The binder covers one face of a β-sheet and part of the neighbouring helix in a bacterial dodecin domain-containing protein. The structures and outcomes described here come from a structural model and are plausible predictions that no experiment has checked.

Target sequence: MSIARVTEISATSPHGFDDAVKQGLKRASKTLRNIKGVWIKDQNGLVENGELKEFKVNMLVTFELEE

Starting nanobody: QVQLVESGGGLVQAGGSLRLSCAASGRTSSINIMGWFRQAPGKEREIVGAILGPRGSTYYADSVRGRVTISRDYAQNTVYLQMNSLKPEDTAVYYCAADGGREFVIISNSGDYDYWGQGTQVTVSS

Structure prediction before any mutation:
């Protein structure tokens, strides 16, 4: 039986919110094992000259510790 | 360069309240996350909570959930940690930390924070 854990991650992309989630999970997988799900907590965009330039997400990542 | 200075620590009776302050100065515009960590004697440094982004979304560790509140004064670049219903096990040195504008941060991971204050001692007596 595994123990489920949740941690919060902040990730940023210049391309989009979906990319921020994807790249964030990819980098999280280098540290967290057995990632099972994600809950998007918050999304923030930086706007410059009328254009979205930076896409930030705060997300809760569920992962499991194996016994 | 960012400098963080904690204040507000001290001795308090169990059940009491205390408010810690963390004043940030220097190149603070790059900070996305400001967090509070604590370290009790013989224990590893652990997250207490953090405040994220311009909207001030908050994270709290399970051990303190419901007893602490983090808030931010953007005009003074100051983050506060309000602690209520303090217990002897809350005795620790409390540290303020900030990221340096990282694209990826695990909120509870002290290694992902670039700037640290000197720490302020909180002692909770029974």

Numbering is sequential along each chain, with no antibody scheme, and all substitutions are in the binder. In the starting design, CDR3 extends the target's sheet: binder E103, V105 and I107 form backbone hydrogen bonds with target T12, S10 and E8. Binder F104 lies between the target's strand (I9) and helix (G24, R27, A28), while CDR2 meets target E8 and the stretch around K41. This design is the initial running best.

Y59H, in CDR2, increases predicted affinity. The tyrosine only packs against target E8, whereas histidine both packs and forms a hydrogen bond. Its ring NH is probably better placed to meet the carboxylate. H59 is carried forward.

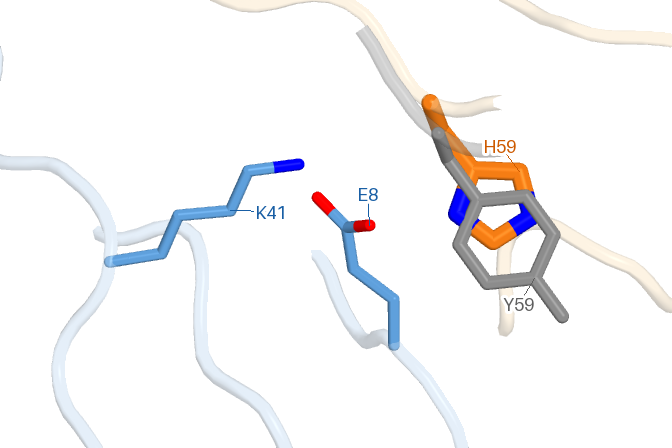
Y59H beside target E8 and K41, with the old side chain gray, the new one orange and target residues blue, as in all close-ups. The close-ups each come from a single predicted structure, whose polar contacts are dashed; some don't hold up in repeat predictions, and the text doesn't count them.

With L52Y, also in CDR2, the modelled interaction gets stronger. Leucine rests on target N58 alone. Tyrosine keeps that contact, adds packing on target E8 and D42, and hydrogen-bonds to E8 and K41. A ring tipped with a hydroxyl appears to suit this charged patch, and Y52 joins the running best.

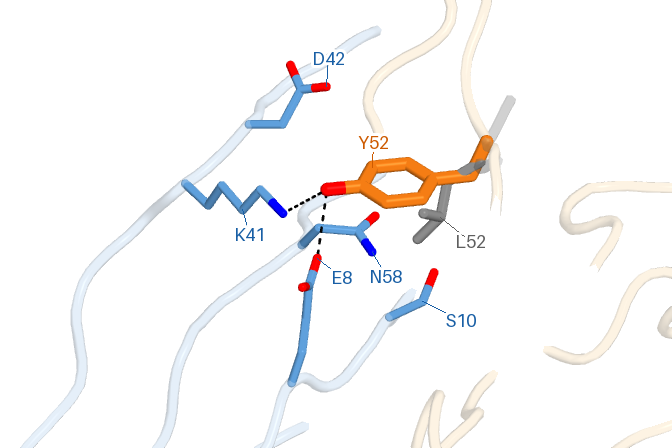
L52Y with target E8, S10, K41, D42 and N58.

T28I/R55G sends computed binding sharply down. Position 28, in CDR1, makes no lasting contact as either residue. In CDR2, R55 forms a salt bridge with target D42, while glycine merely grazes target N44. The lost charge pair is the likelier cause, although the substitutions are not tested separately.

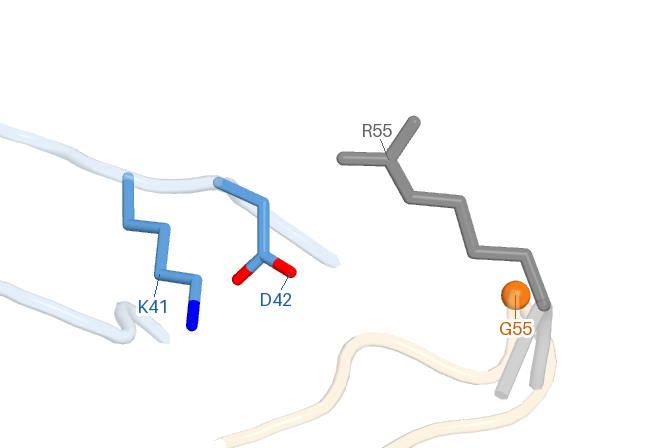
R55G with target K41 and D42.

H59Y/V105F makes the nanobody much less likely to bind, by the model. Restoring tyrosine gives up the hydrogen bond to target E8. In CDR3, F105 keeps the backbone bond to target S10 and adds packing there. The earlier result at position 59 suggests that the reversal accounts for some of the loss, but the share due to F105 is unknown.

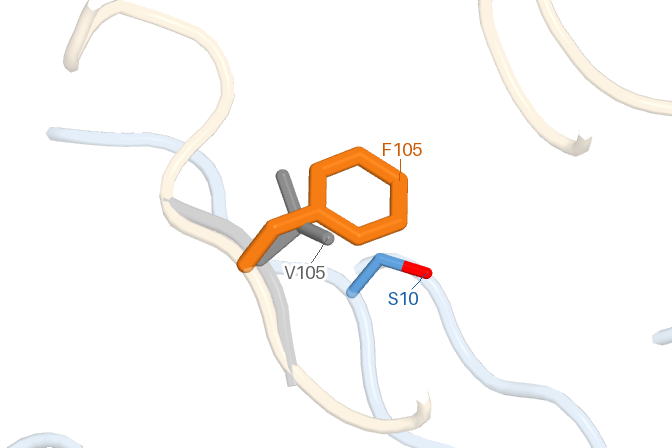
V105F with target S10.

For I107Y, in CDR3, predicted affinity decreases greatly. Tyrosine retains isoleucine's backbone bond and packing with target E8, and adds packing on target S10 and a hydrogen bond to N58. However, binder Y52 loses its hydrogen bonds to E8 and K41. The larger ring seems to intrude on the patch that Y52 already occupies.

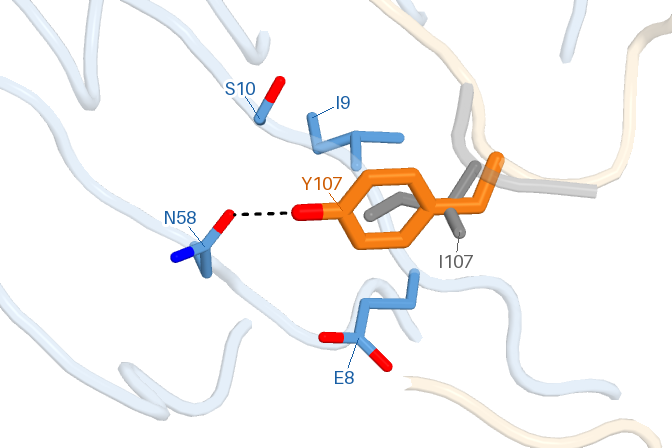
I107Y with target E8, I9, S10 and N58.

P54T/F104I makes the modelled interaction much weaker. In CDR2, threonine loses proline's packing on target N44. I104 still touches target G24 and R27 but exchanges I9 and A28 for A11 and Q23, suggesting that it fills the strand–helix groove less well than a ring. New contacts elsewhere, including a salt bridge from binder D112 to R27, do not compensate, and either substitution may contribute.

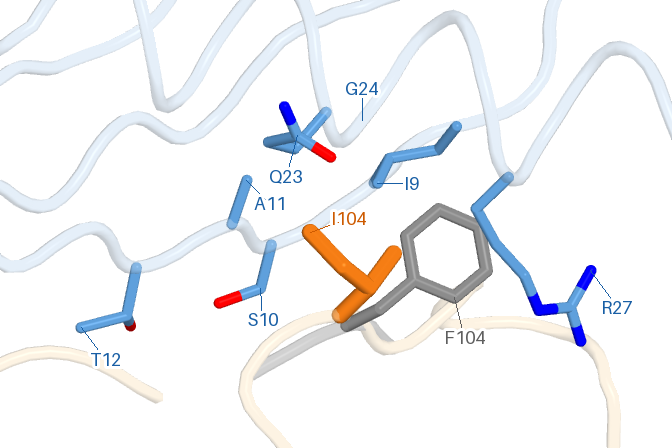
F104I with target I9, S10, A11, T12, Q23, G24 and R27.

With G53V/R55I, both in CDR2, computed binding goes down. Valine loses glycine's faint contact with target N44, and I55 packs on N44 in place of the salt bridge to D42. Binder Y52 also loses its bond to target K41, and P54 its packing on N44. This again points to a role for the arginine, though replacing glycine may itself distort the loop.

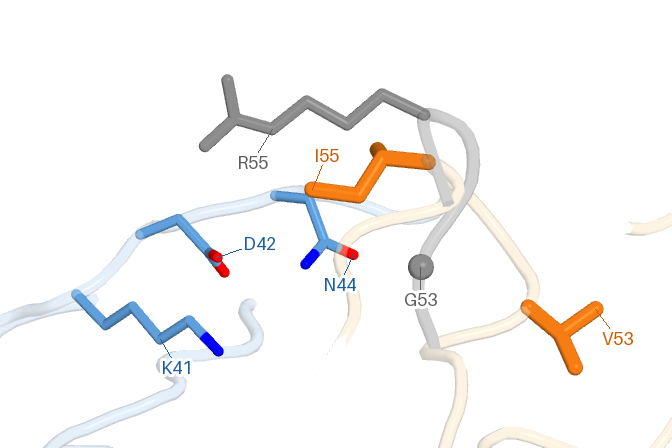
G53V/R55I with target K41, D42 and N44.

N32W/I106E raises predicted affinity. In CDR1, asparagine's hydrogen bonds to target S10 and K56 give way to tryptophan packing across target N44, L46 and K56. In CDR3, I106 only brushes target T7, E8, I9 and T31 in the running best, whereas glutamate packs on T7 and hydrogen-bonds to it. Broader nonpolar cover and a new polar anchor could each help, and both substitutions are carried forward.

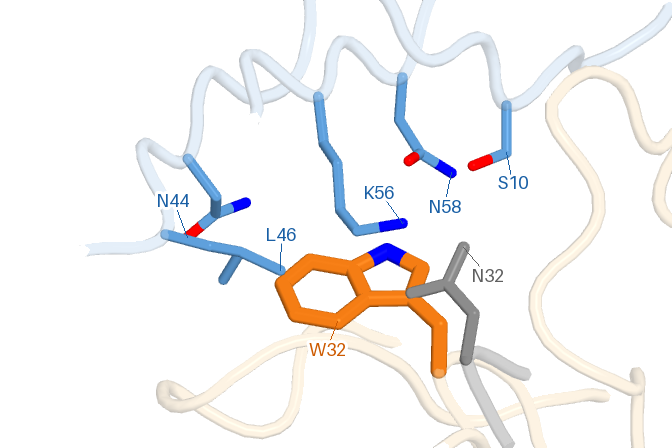
N32W with target S10, N44, L46, K56 and N58.

F104W leaves computed binding essentially unchanged. Tryptophan packs on the same target residues as phenylalanine (I9, G24, R27 and A28) and adds a hydrogen bond to the G24 backbone. The groove appears to accept either ring, and the running best retains F104.

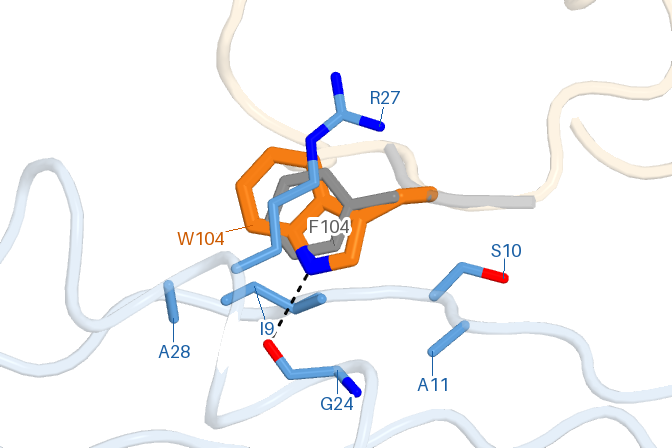
F104W with target I9, S10, A11, G24, R27 and A28.

V105S/E106G leaves the nanobody far less likely to bind, by the model. V105 normally pairs with the backbone of target S10, and E106 holds T7, but the variant cannot be placed reliably, so its contacts are unknown. Serine and glycine favor a β-strand less than valine does, and together they may loosen the CDR3 segment that pairs with the target.

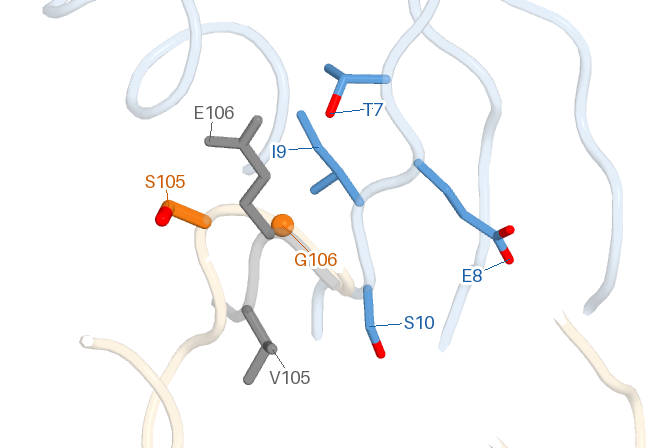
V105S/E106G laid onto the earlier design's pose, with target T7, E8, I9 and S10.

On substituting I33L in CDR1, the modelled interaction weakens. Isoleucine only just reaches target S10, leucine makes no persistent contact, and neighbouring binder W32 loses its packing on target L46. Position 33 may matter mainly by holding nearby side chains in place.

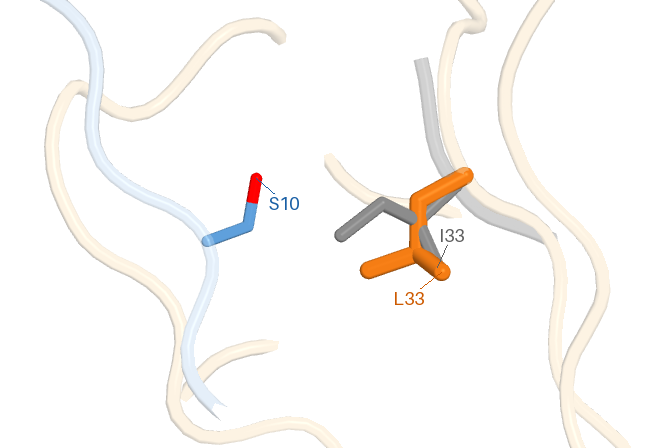
I33L with target S10.

T58D, in CDR2, lowers predicted affinity substantially. The backbone hydrogen bond to target K41 survives, binder Y52 gains packing on K41, and binder E106 loses packing on target T7. These small shifts do not explain so large a drop.

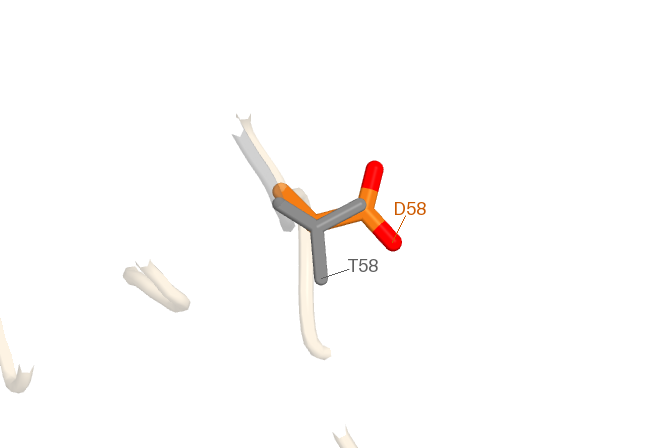
T58D, with no target residue close enough to be drawn.

With I33W, computed binding falls steeply. Unlike isoleucine, tryptophan packs on target E8, S10 and N58 and hydrogen-bonds to S10. Yet binder Y52 loses its bonds to target E8 and K41, and W32 again leaves L46. As with I107Y, the added bulk apparently makes contacts at the expense of more valuable ones.

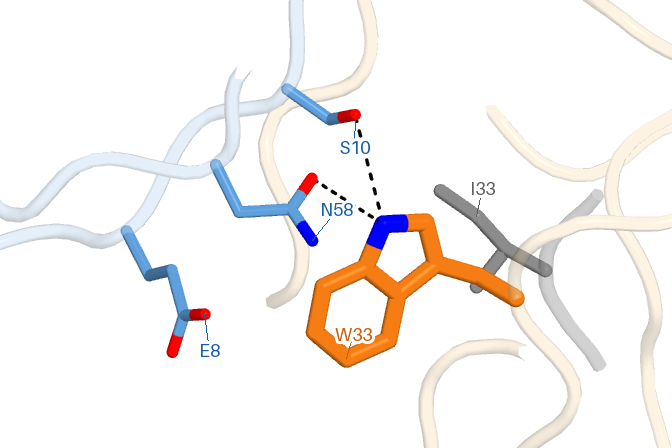
I33W with target E8, S10 and N58.

P54Y/F104S gives a much weaker modelled interaction. Tyrosine packs on target N44 as proline does, but serine touches only target A11 and R27, giving up I9, G24 and A28. Binder W32 also loses L46. Salt bridges from binder E106 and D112 to target R27 do not offset these losses. The vacated groove is the likeliest cause, though Y54 is not tested alone.

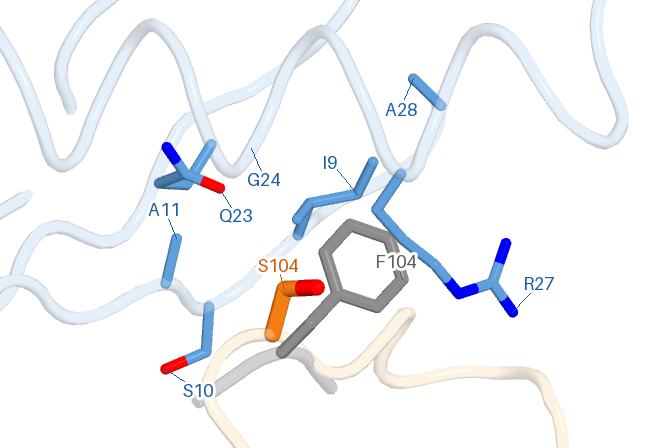
F104S with target I9, S10, A11, Q23, G24, R27 and A28.

Y52F causes a large decrease in predicted affinity. Phenylalanine packs on target E8 and N58, but without the hydroxyl it cannot hydrogen-bond to E8 or K41. Packing on target D42 is also lost, as is that of binder P54 on N44 and E106 on T7. The hydroxyl therefore seems central to the value of Y52.

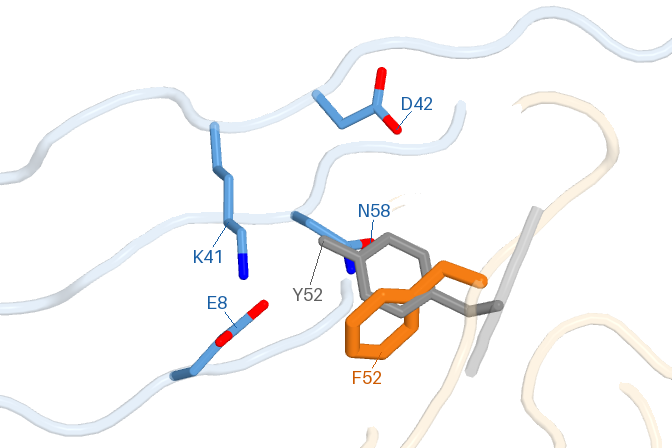
Y52F with target E8, K41, D42 and N58.

P54M/F104W makes the nanobody more likely to bind, by the model. Where proline packs on target N44, methionine forms a backbone hydrogen bond to it and reaches the nonpolar target L46. W104 again fills the groove and bonds to the G24 backbone, and binder E103 gains packing on target T12. Because F104W alone is neutral on the same background, the gain probably comes from M54, by itself or together with W104. Both are kept.

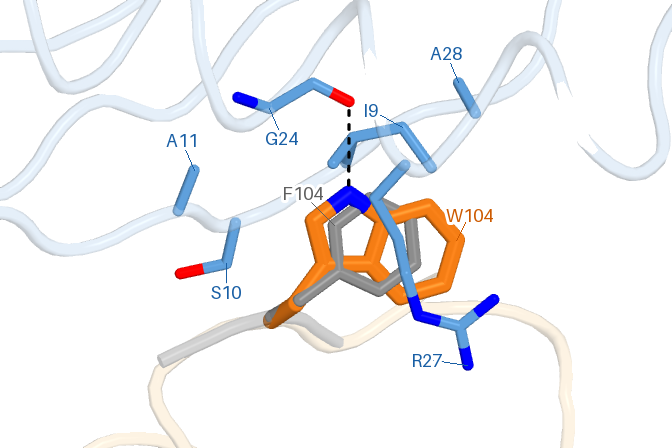
F104W with target I9, S10, A11, G24, R27 and A28.

This variant is the best overall, differing from the start by N32W/L52Y/P54M/Y59H/F104W/I106E. Its predicted binding is far stronger than that of the starting design, and its interface is modelled with confidence.

Final nanobody: QVQLVESGGGLVQAGGSLRLSCAASGRTSSIWIMGWFRQAPGKEREIVGAIYGMRGSTHYADSVRGRVTISRDYAQNTVYLQMNSLKPEDTAVYYCAADGGREWVEISNSGDYDYWGQGTQVTVSS

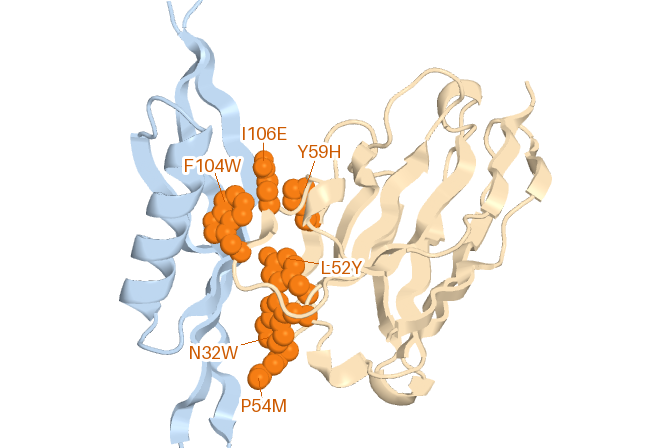
The final complex, with the target pale blue, the binder pale orange and side chains that differ from the start as orange spheres.

The predictions favor a binder that pairs with the target's E8–T12 strand through positions 103, 105 and 107, with compact β-branched residues at the last two. They favor an aromatic ring, phenylalanine or tryptophan, at 104 in the groove between target I9 and the helix. The charged patch of target E8, K41 and D42 is best met by polar partners: tyrosine at 52, histidine at 59 and arginine at 55. Tryptophan at 32 and methionine at 54 cover target L46, and glutamate at 106 engages T7, although each is supported only as part of a pair. The model disfavors bulky rings at 33 or 107 that disturb Y52, leucine at 33 and aspartate at 58, as well as variants that remove the Y52 hydroxyl, the charge at 55, the ring at 104 or the strand-forming character of 105 and 106.